The target is the RNA-binding protein KhpA: MSAVVVDAVEHLVRGIVDNPDDVRVDLITSRRGRTVEVHVHPDDLGKVIGRGGRTATALRTLVAGIGGRGIRVDVVDTDQ

The starting binder is an antibody Fv: VH: QVQLQESGPGLVKPSQTLSLTCSFSGFSLNTGVYGVGWIRQPSGKGLEWLAYISYNDRIRYNPSLKSRLTISKDTSKNQVSLKITSVTAADTAVYFCARVELRVLDYWGQGTLVTVSS VL: DIQMTQSTSSLSASVGDRVTITCRASQRVGILVAWYQQKPGKAVKLLIYYADNLKSGVPSRFSGSGSGTDYTLTISSLQQEDFATYFCQQGNRIPWTFGQGTKLEIK

The site on KhpA includes a helical stretch with P42, D43, L45, G46 and I49, and a glycine-rich loop around R51. Strand residues R72 to V75 lead into an acidic loop carrying D77 and D79. The light chain faces the helix and the glycine-rich loop, while the heavy chain mainly covers the strand and the acidic loop.

Residues are numbered sequentially along each chain, not by an antibody scheme. Every structure and every effect on binding here comes from a computational prediction, not a measurement.

## Light-chain Y50I

Would light-chain Y50I be predicted to bind KhpA any differently from the starting design?

Result: Yes, more weakly. In CDR-L2, the tyrosine lies against target I49 and G53, whereas the isoleucine cannot be placed reliably. A broad ring probably covers this glycine-rich surface better than a short, branched side chain. The start remains our working design.

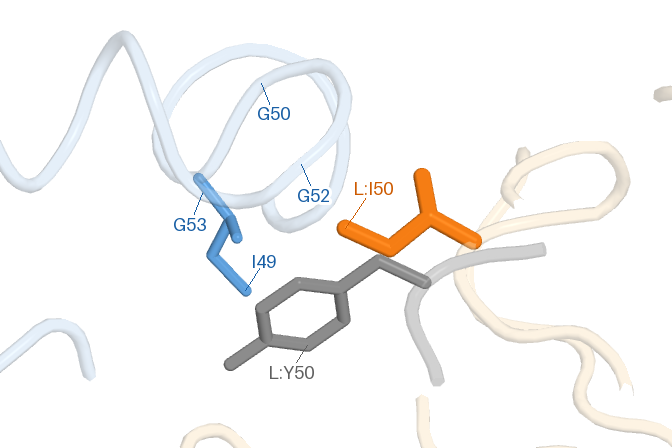
Light-chain Y50I beside target I49, G52 and G53, with the old side chain gray, the new one orange and target residues blue. Throughout, dashed lines are the polar contacts of just the one model drawn; only those that persist from model to model count as bonds in the text.

## Heavy-chain Y55I

In the model, does heavy-chain Y55I tighten or loosen the complex?

Result: Neither; it holds about as well. This CDR-H2 tyrosine touches target D74 and hydrogen-bonds to it, while isoleucine keeps only the packing. Nearby, heavy-chain G32 and V33 let go of target R72, and V33 shifts from target D74 to target R60. Heavy-chain N56 gains a hydrogen bond to target S30. Gains and losses may cancel, and tyrosine stays.

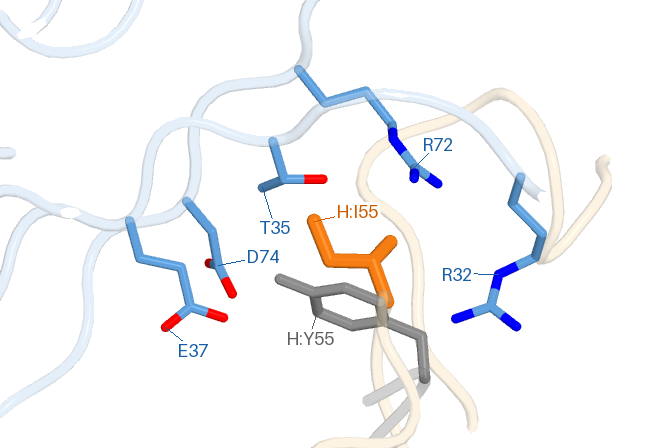
Heavy-chain Y55I with target R32, E37, R72 and D74.

## Light-chain R93V

Can you tell me whether light-chain R93V makes this a weaker predicted binder?

Result: Yes, a weaker one. The CDR-L3 arginine rests on target P42 and forms a salt bridge with D43. Valine's position is uncertain, but a small nonpolar group is plausibly a poor neighbour for that aspartate. We keep arginine.

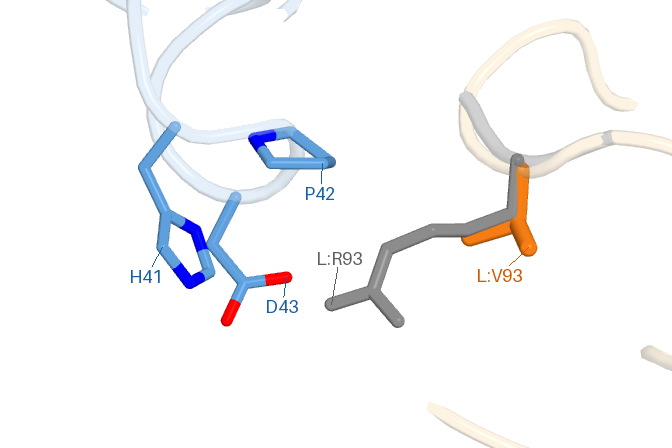
Light-chain R93V laid onto the earlier design's pose, near target H41, P42 and D43.

## Heavy-chain N30E

Would swapping the working design for the heavy-chain N30E candidate improve predicted binding?

Result: No, it is a lateral move. In CDR-H1, both residues contact target R32 and make a backbone hydrogen bond to R72. Glutamate adds a salt bridge with R32, but the cost of shedding water may offset the attraction. The mutation is not kept.

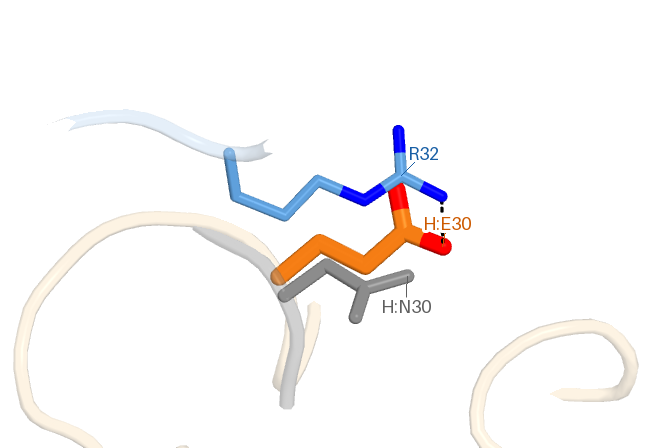
Heavy-chain N30E beside target R32.

## Heavy-chain L102H

Would heavy-chain L102H change how strongly the antibody is expected to bind?

Result: Yes, it is expected to bind far more weakly. The CDR-H3 leucine sits against target V75, and histidine finds no dependable placement. A rigid, polar ring seems ill suited to this hydrophobic contact, so leucine stays.

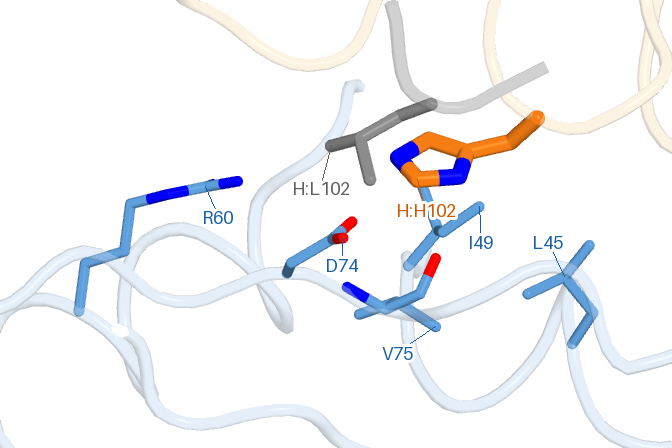
Heavy-chain L102H with target L45, I49, R60, D74 and V75.

## Light-chain L32I

Does light-chain L32I make the modelled complex tighter or looser?

Result: Neither, to any clear degree. The CDR-L1 leucine lies on target L45 and G46, and isoleucine keeps both contacts while also reaching I49. The two isomers apparently cover the helix about equally well. The working design is unchanged.

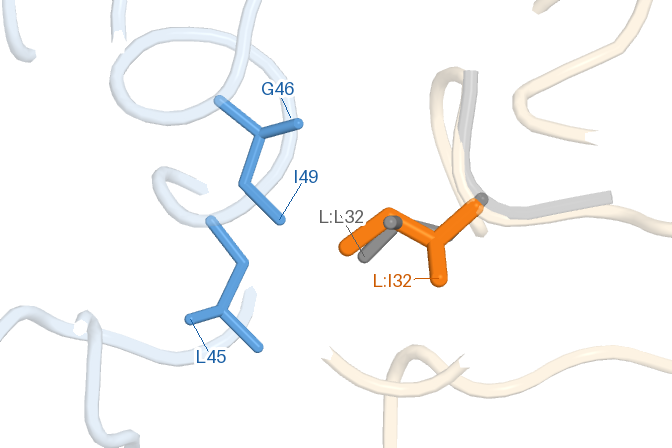
Light-chain L32I with target L45, G46 and I49.

## Heavy-chain L102S

Do you think heavy-chain L102S gives a weaker binder in the prediction?

Result: Yes, a much weaker one. Leucine's contact with target V75 gives way to a serine that the model cannot settle. Serine is probably too short and polar to replace that hydrocarbon surface, and we set the candidate aside.

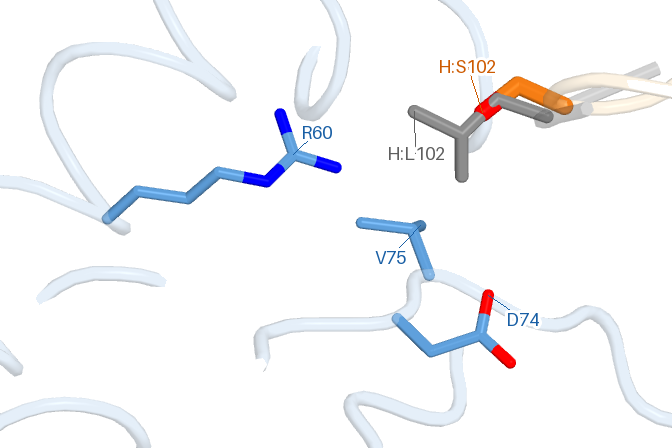
Heavy-chain L102S with target R60, D74 and V75.

## Heavy-chain L102M

Would the heavy-chain L102M candidate be a predicted improvement on the working design?

Result: No, a sideways step. Methionine preserves leucine's contact with target V75 and adds I49. Set beside histidine and serine, it suggests that the position needs a sizeable hydrophobic side chain, with some freedom of shape. Leucine is retained.

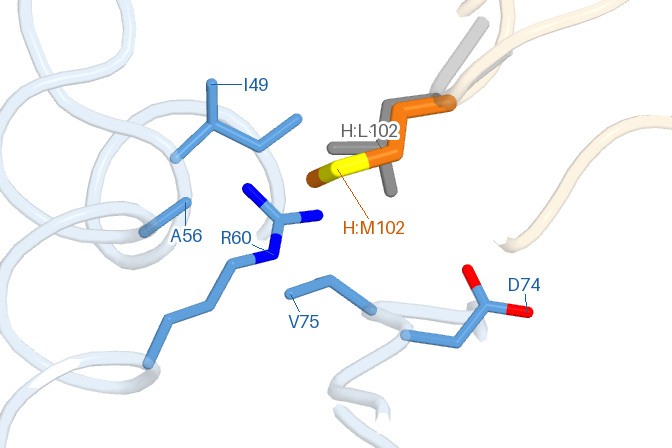
Heavy-chain L102M with target I49, A56, R60, D74 and V75.

## Light-chain R93H

With light-chain R93H, would computed binding differ from that of the working design?

Result: No, hardly at all. Histidine only grazes target P42 and D43, giving up arginine's packing and salt bridge, while heavy-chain Y55 gains a backbone hydrogen bond to target R32. The salt bridge therefore looks dispensable. Histidine's polarity, or the new bond elsewhere, may explain why it fares better than valine. Arginine stays.

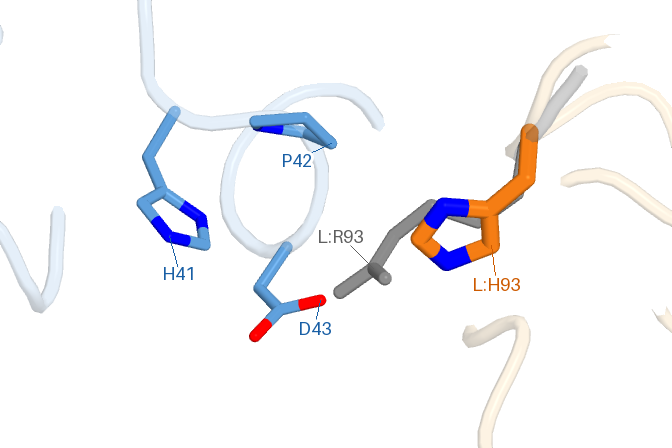
Light-chain R93H near target H41, P42 and D43.

## Heavy-chain E101Q

Is the modelled complex tightened or loosened by heavy-chain E101Q?

Result: It is loosened. This CDR-H3 glutamate only brushes target R60, and glutamine has no well-defined placement, so direct contacts explain little. Because the two are similar in size, a lost attraction to the arginine's positive charge is a reasonable guess. We keep glutamate.

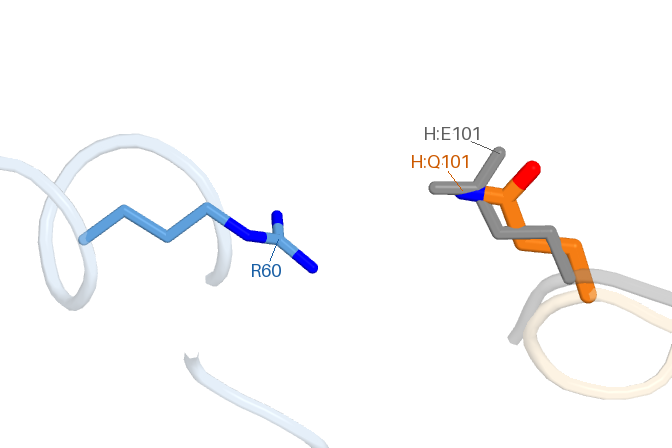
Heavy-chain E101Q beside target R60.

## Light-chain L32N

Would you say that light-chain L32N weakens predicted binding?

Result: Yes, greatly. Leucine covers target L45 and G46, whereas asparagine cannot be positioned with confidence. Since isoleucine is tolerated, the likely trouble is a polar amide facing a nonpolar patch of helix. The candidate is dropped.

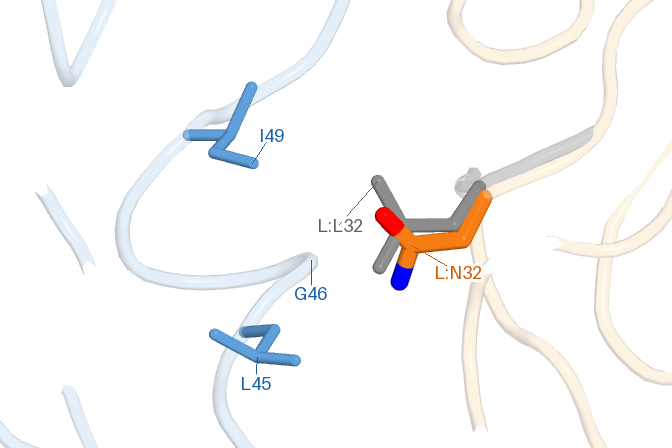
Light-chain L32N laid onto the earlier design's pose, with target L45, G46 and I49.

## Heavy-chain R103M

Would trading the working design for the heavy-chain R103M candidate improve modelled binding?

Result: Yes, it is an improvement. The CDR-H3 arginine forms a salt bridge with target D77, while methionine leans on target L45 instead. Heavy-chain Y55 also loses its packing against target D74. Burying hydrophobic surface seems to outweigh both losses, and this candidate becomes the working design.

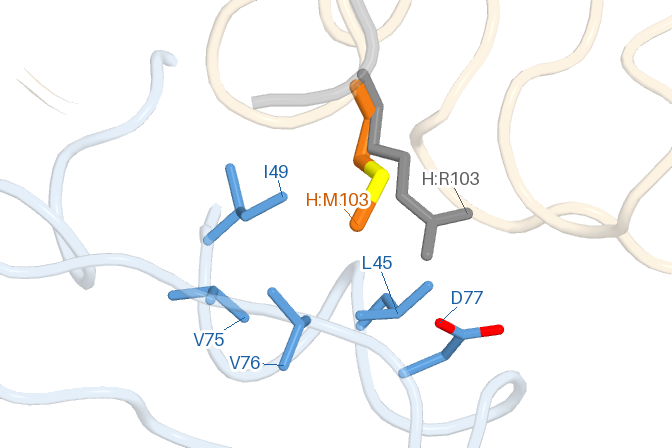
Heavy-chain R103M with target L45, I49, V75, V76 and D77.

## Heavy-chain S54N

Would adding heavy-chain S54N leave the new working design binding any differently in the model?

Result: Yes, more strongly. The CDR-H2 serine has no consistent target contact, and asparagine only just reaches target D74. Around it, heavy-chain Y55 regains its packing on D74, heavy-chain D57 pairs with target R32, and heavy-chain R58 moves its salt bridge from target E37 to D74. Light-chain I31 loses a contact with target I49. The benefit is probably indirect, through the shape of the loop, and the mutation is carried forward.

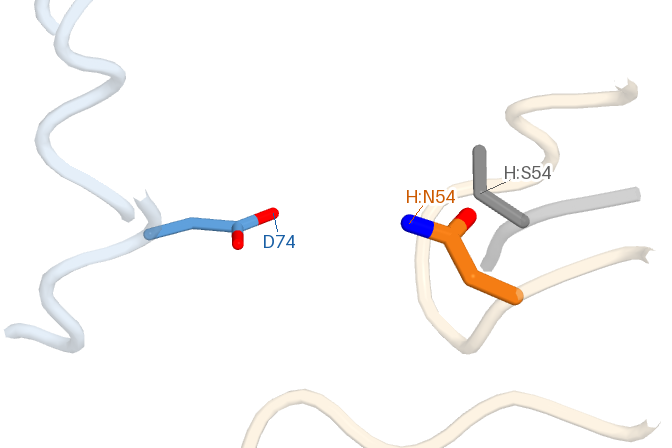
Heavy-chain S54N beside target D74.

## Heavy-chain R60L

In the prediction, does heavy-chain R60L tighten the antibody's hold or loosen it?

Result: It loosens it sharply. In the working design, this CDR-H2 arginine forms a salt bridge with target D77, hydrogen-bonds to its backbone and rests on D79. Leucine contacts only target Q80. Heavy-chain Y52 also loses target D77, and heavy-chain Y55 loses target R72.

New contacts from heavy-chain N30 to target R32 and from heavy-chain E101 to the target's own R60 do not compensate. The acidic loop appears to need a charged hydrogen-bond donor here, so arginine stays.

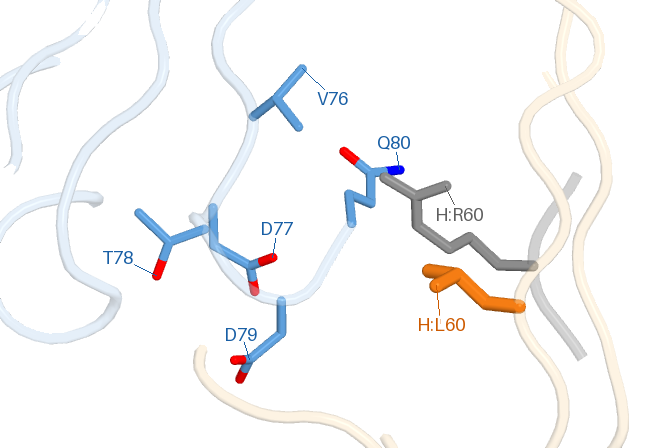
Heavy-chain R60L with target V76, D77, T78, D79 and Q80.

## Light-chain I31E

Can you tell me whether light-chain I31E is expected to make this a weaker binder?

Result: Not weaker; stronger, in fact, by prediction. The CDR-L1 isoleucine contacts target G46, G50 and R51, whereas glutamate merely skims R51. Elsewhere, heavy-chain E101 gains a salt bridge with target R60, heavy-chain L102 reaches target D74, and light-chain L32 reaches target I49. Target R32 loses its salt bridge with heavy-chain D57, but also escapes the like charge of heavy-chain K73.

Glutamate's own contacts do not explain the gain, which may come from the antibody seating itself differently. The mutation is kept.

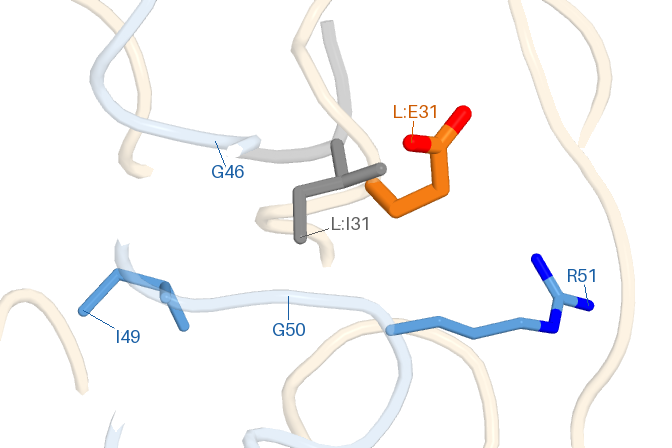
Light-chain I31E with target G46, I49, G50 and R51.

## What KhpA asks of a binder

The best design in the series combines heavy-chain S54N and R103M with light-chain I31E, and is predicted to bind far better than the start.

Its sequence is: VH: QVQLQESGPGLVKPSQTLSLTCSFSGFSLNTGVYGVGWIRQPSGKGLEWLAYINYNDRIRYNPSLKSRLTISKDTSKNQVSLKITSVTAADTAVYFCARVELMVLDYWGQGTLVTVSS VL: DIQMTQSTSSLSASVGDRVTITCRASQRVGELVAWYQQKPGKAVKLLIYYADNLKSGVPSRFSGSGSGTDYTLTISSLQQEDFATYFCQQGNRIPWTFGQGTKLEIK

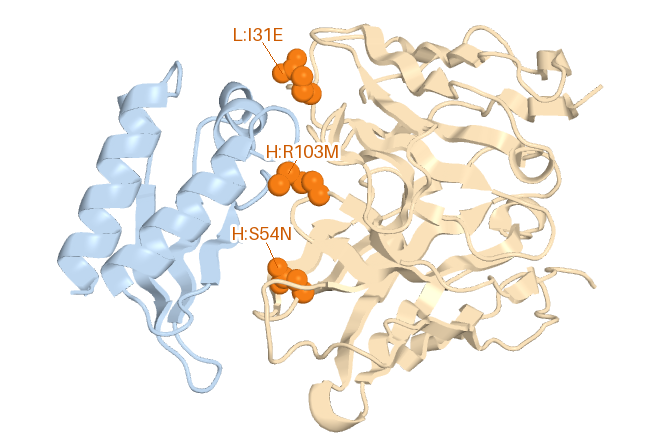
The whole final complex, with the target pale blue, the binder pale orange and side chains that differ from the start as orange spheres.

The predictions favor a hydrophobic centre, with heavy-chain L102 and M103 and light-chain L32 covering target L45, I49 and V75. Methionine also serves at heavy-chain 102, as does isoleucine at light-chain 32. Beside the glycine-rich loop, they prefer tyrosine at light-chain 50.

Around that centre they favor complementary charge and polarity: heavy-chain R60 against the acidic loop, heavy-chain E101 near target R60, and arginine or histidine at light-chain 93. Asparagine at heavy-chain 54 and glutamate at light-chain 31 seem to help mainly through contacts made by other residues.

Above all, the predictions argue against polar side chains at heavy-chain 102 or light-chain 32, and against replacing heavy-chain R60 with a nonpolar residue such as leucine. They also caution against counting on an extra salt bridge, which at heavy-chain 30 brings no clear gain.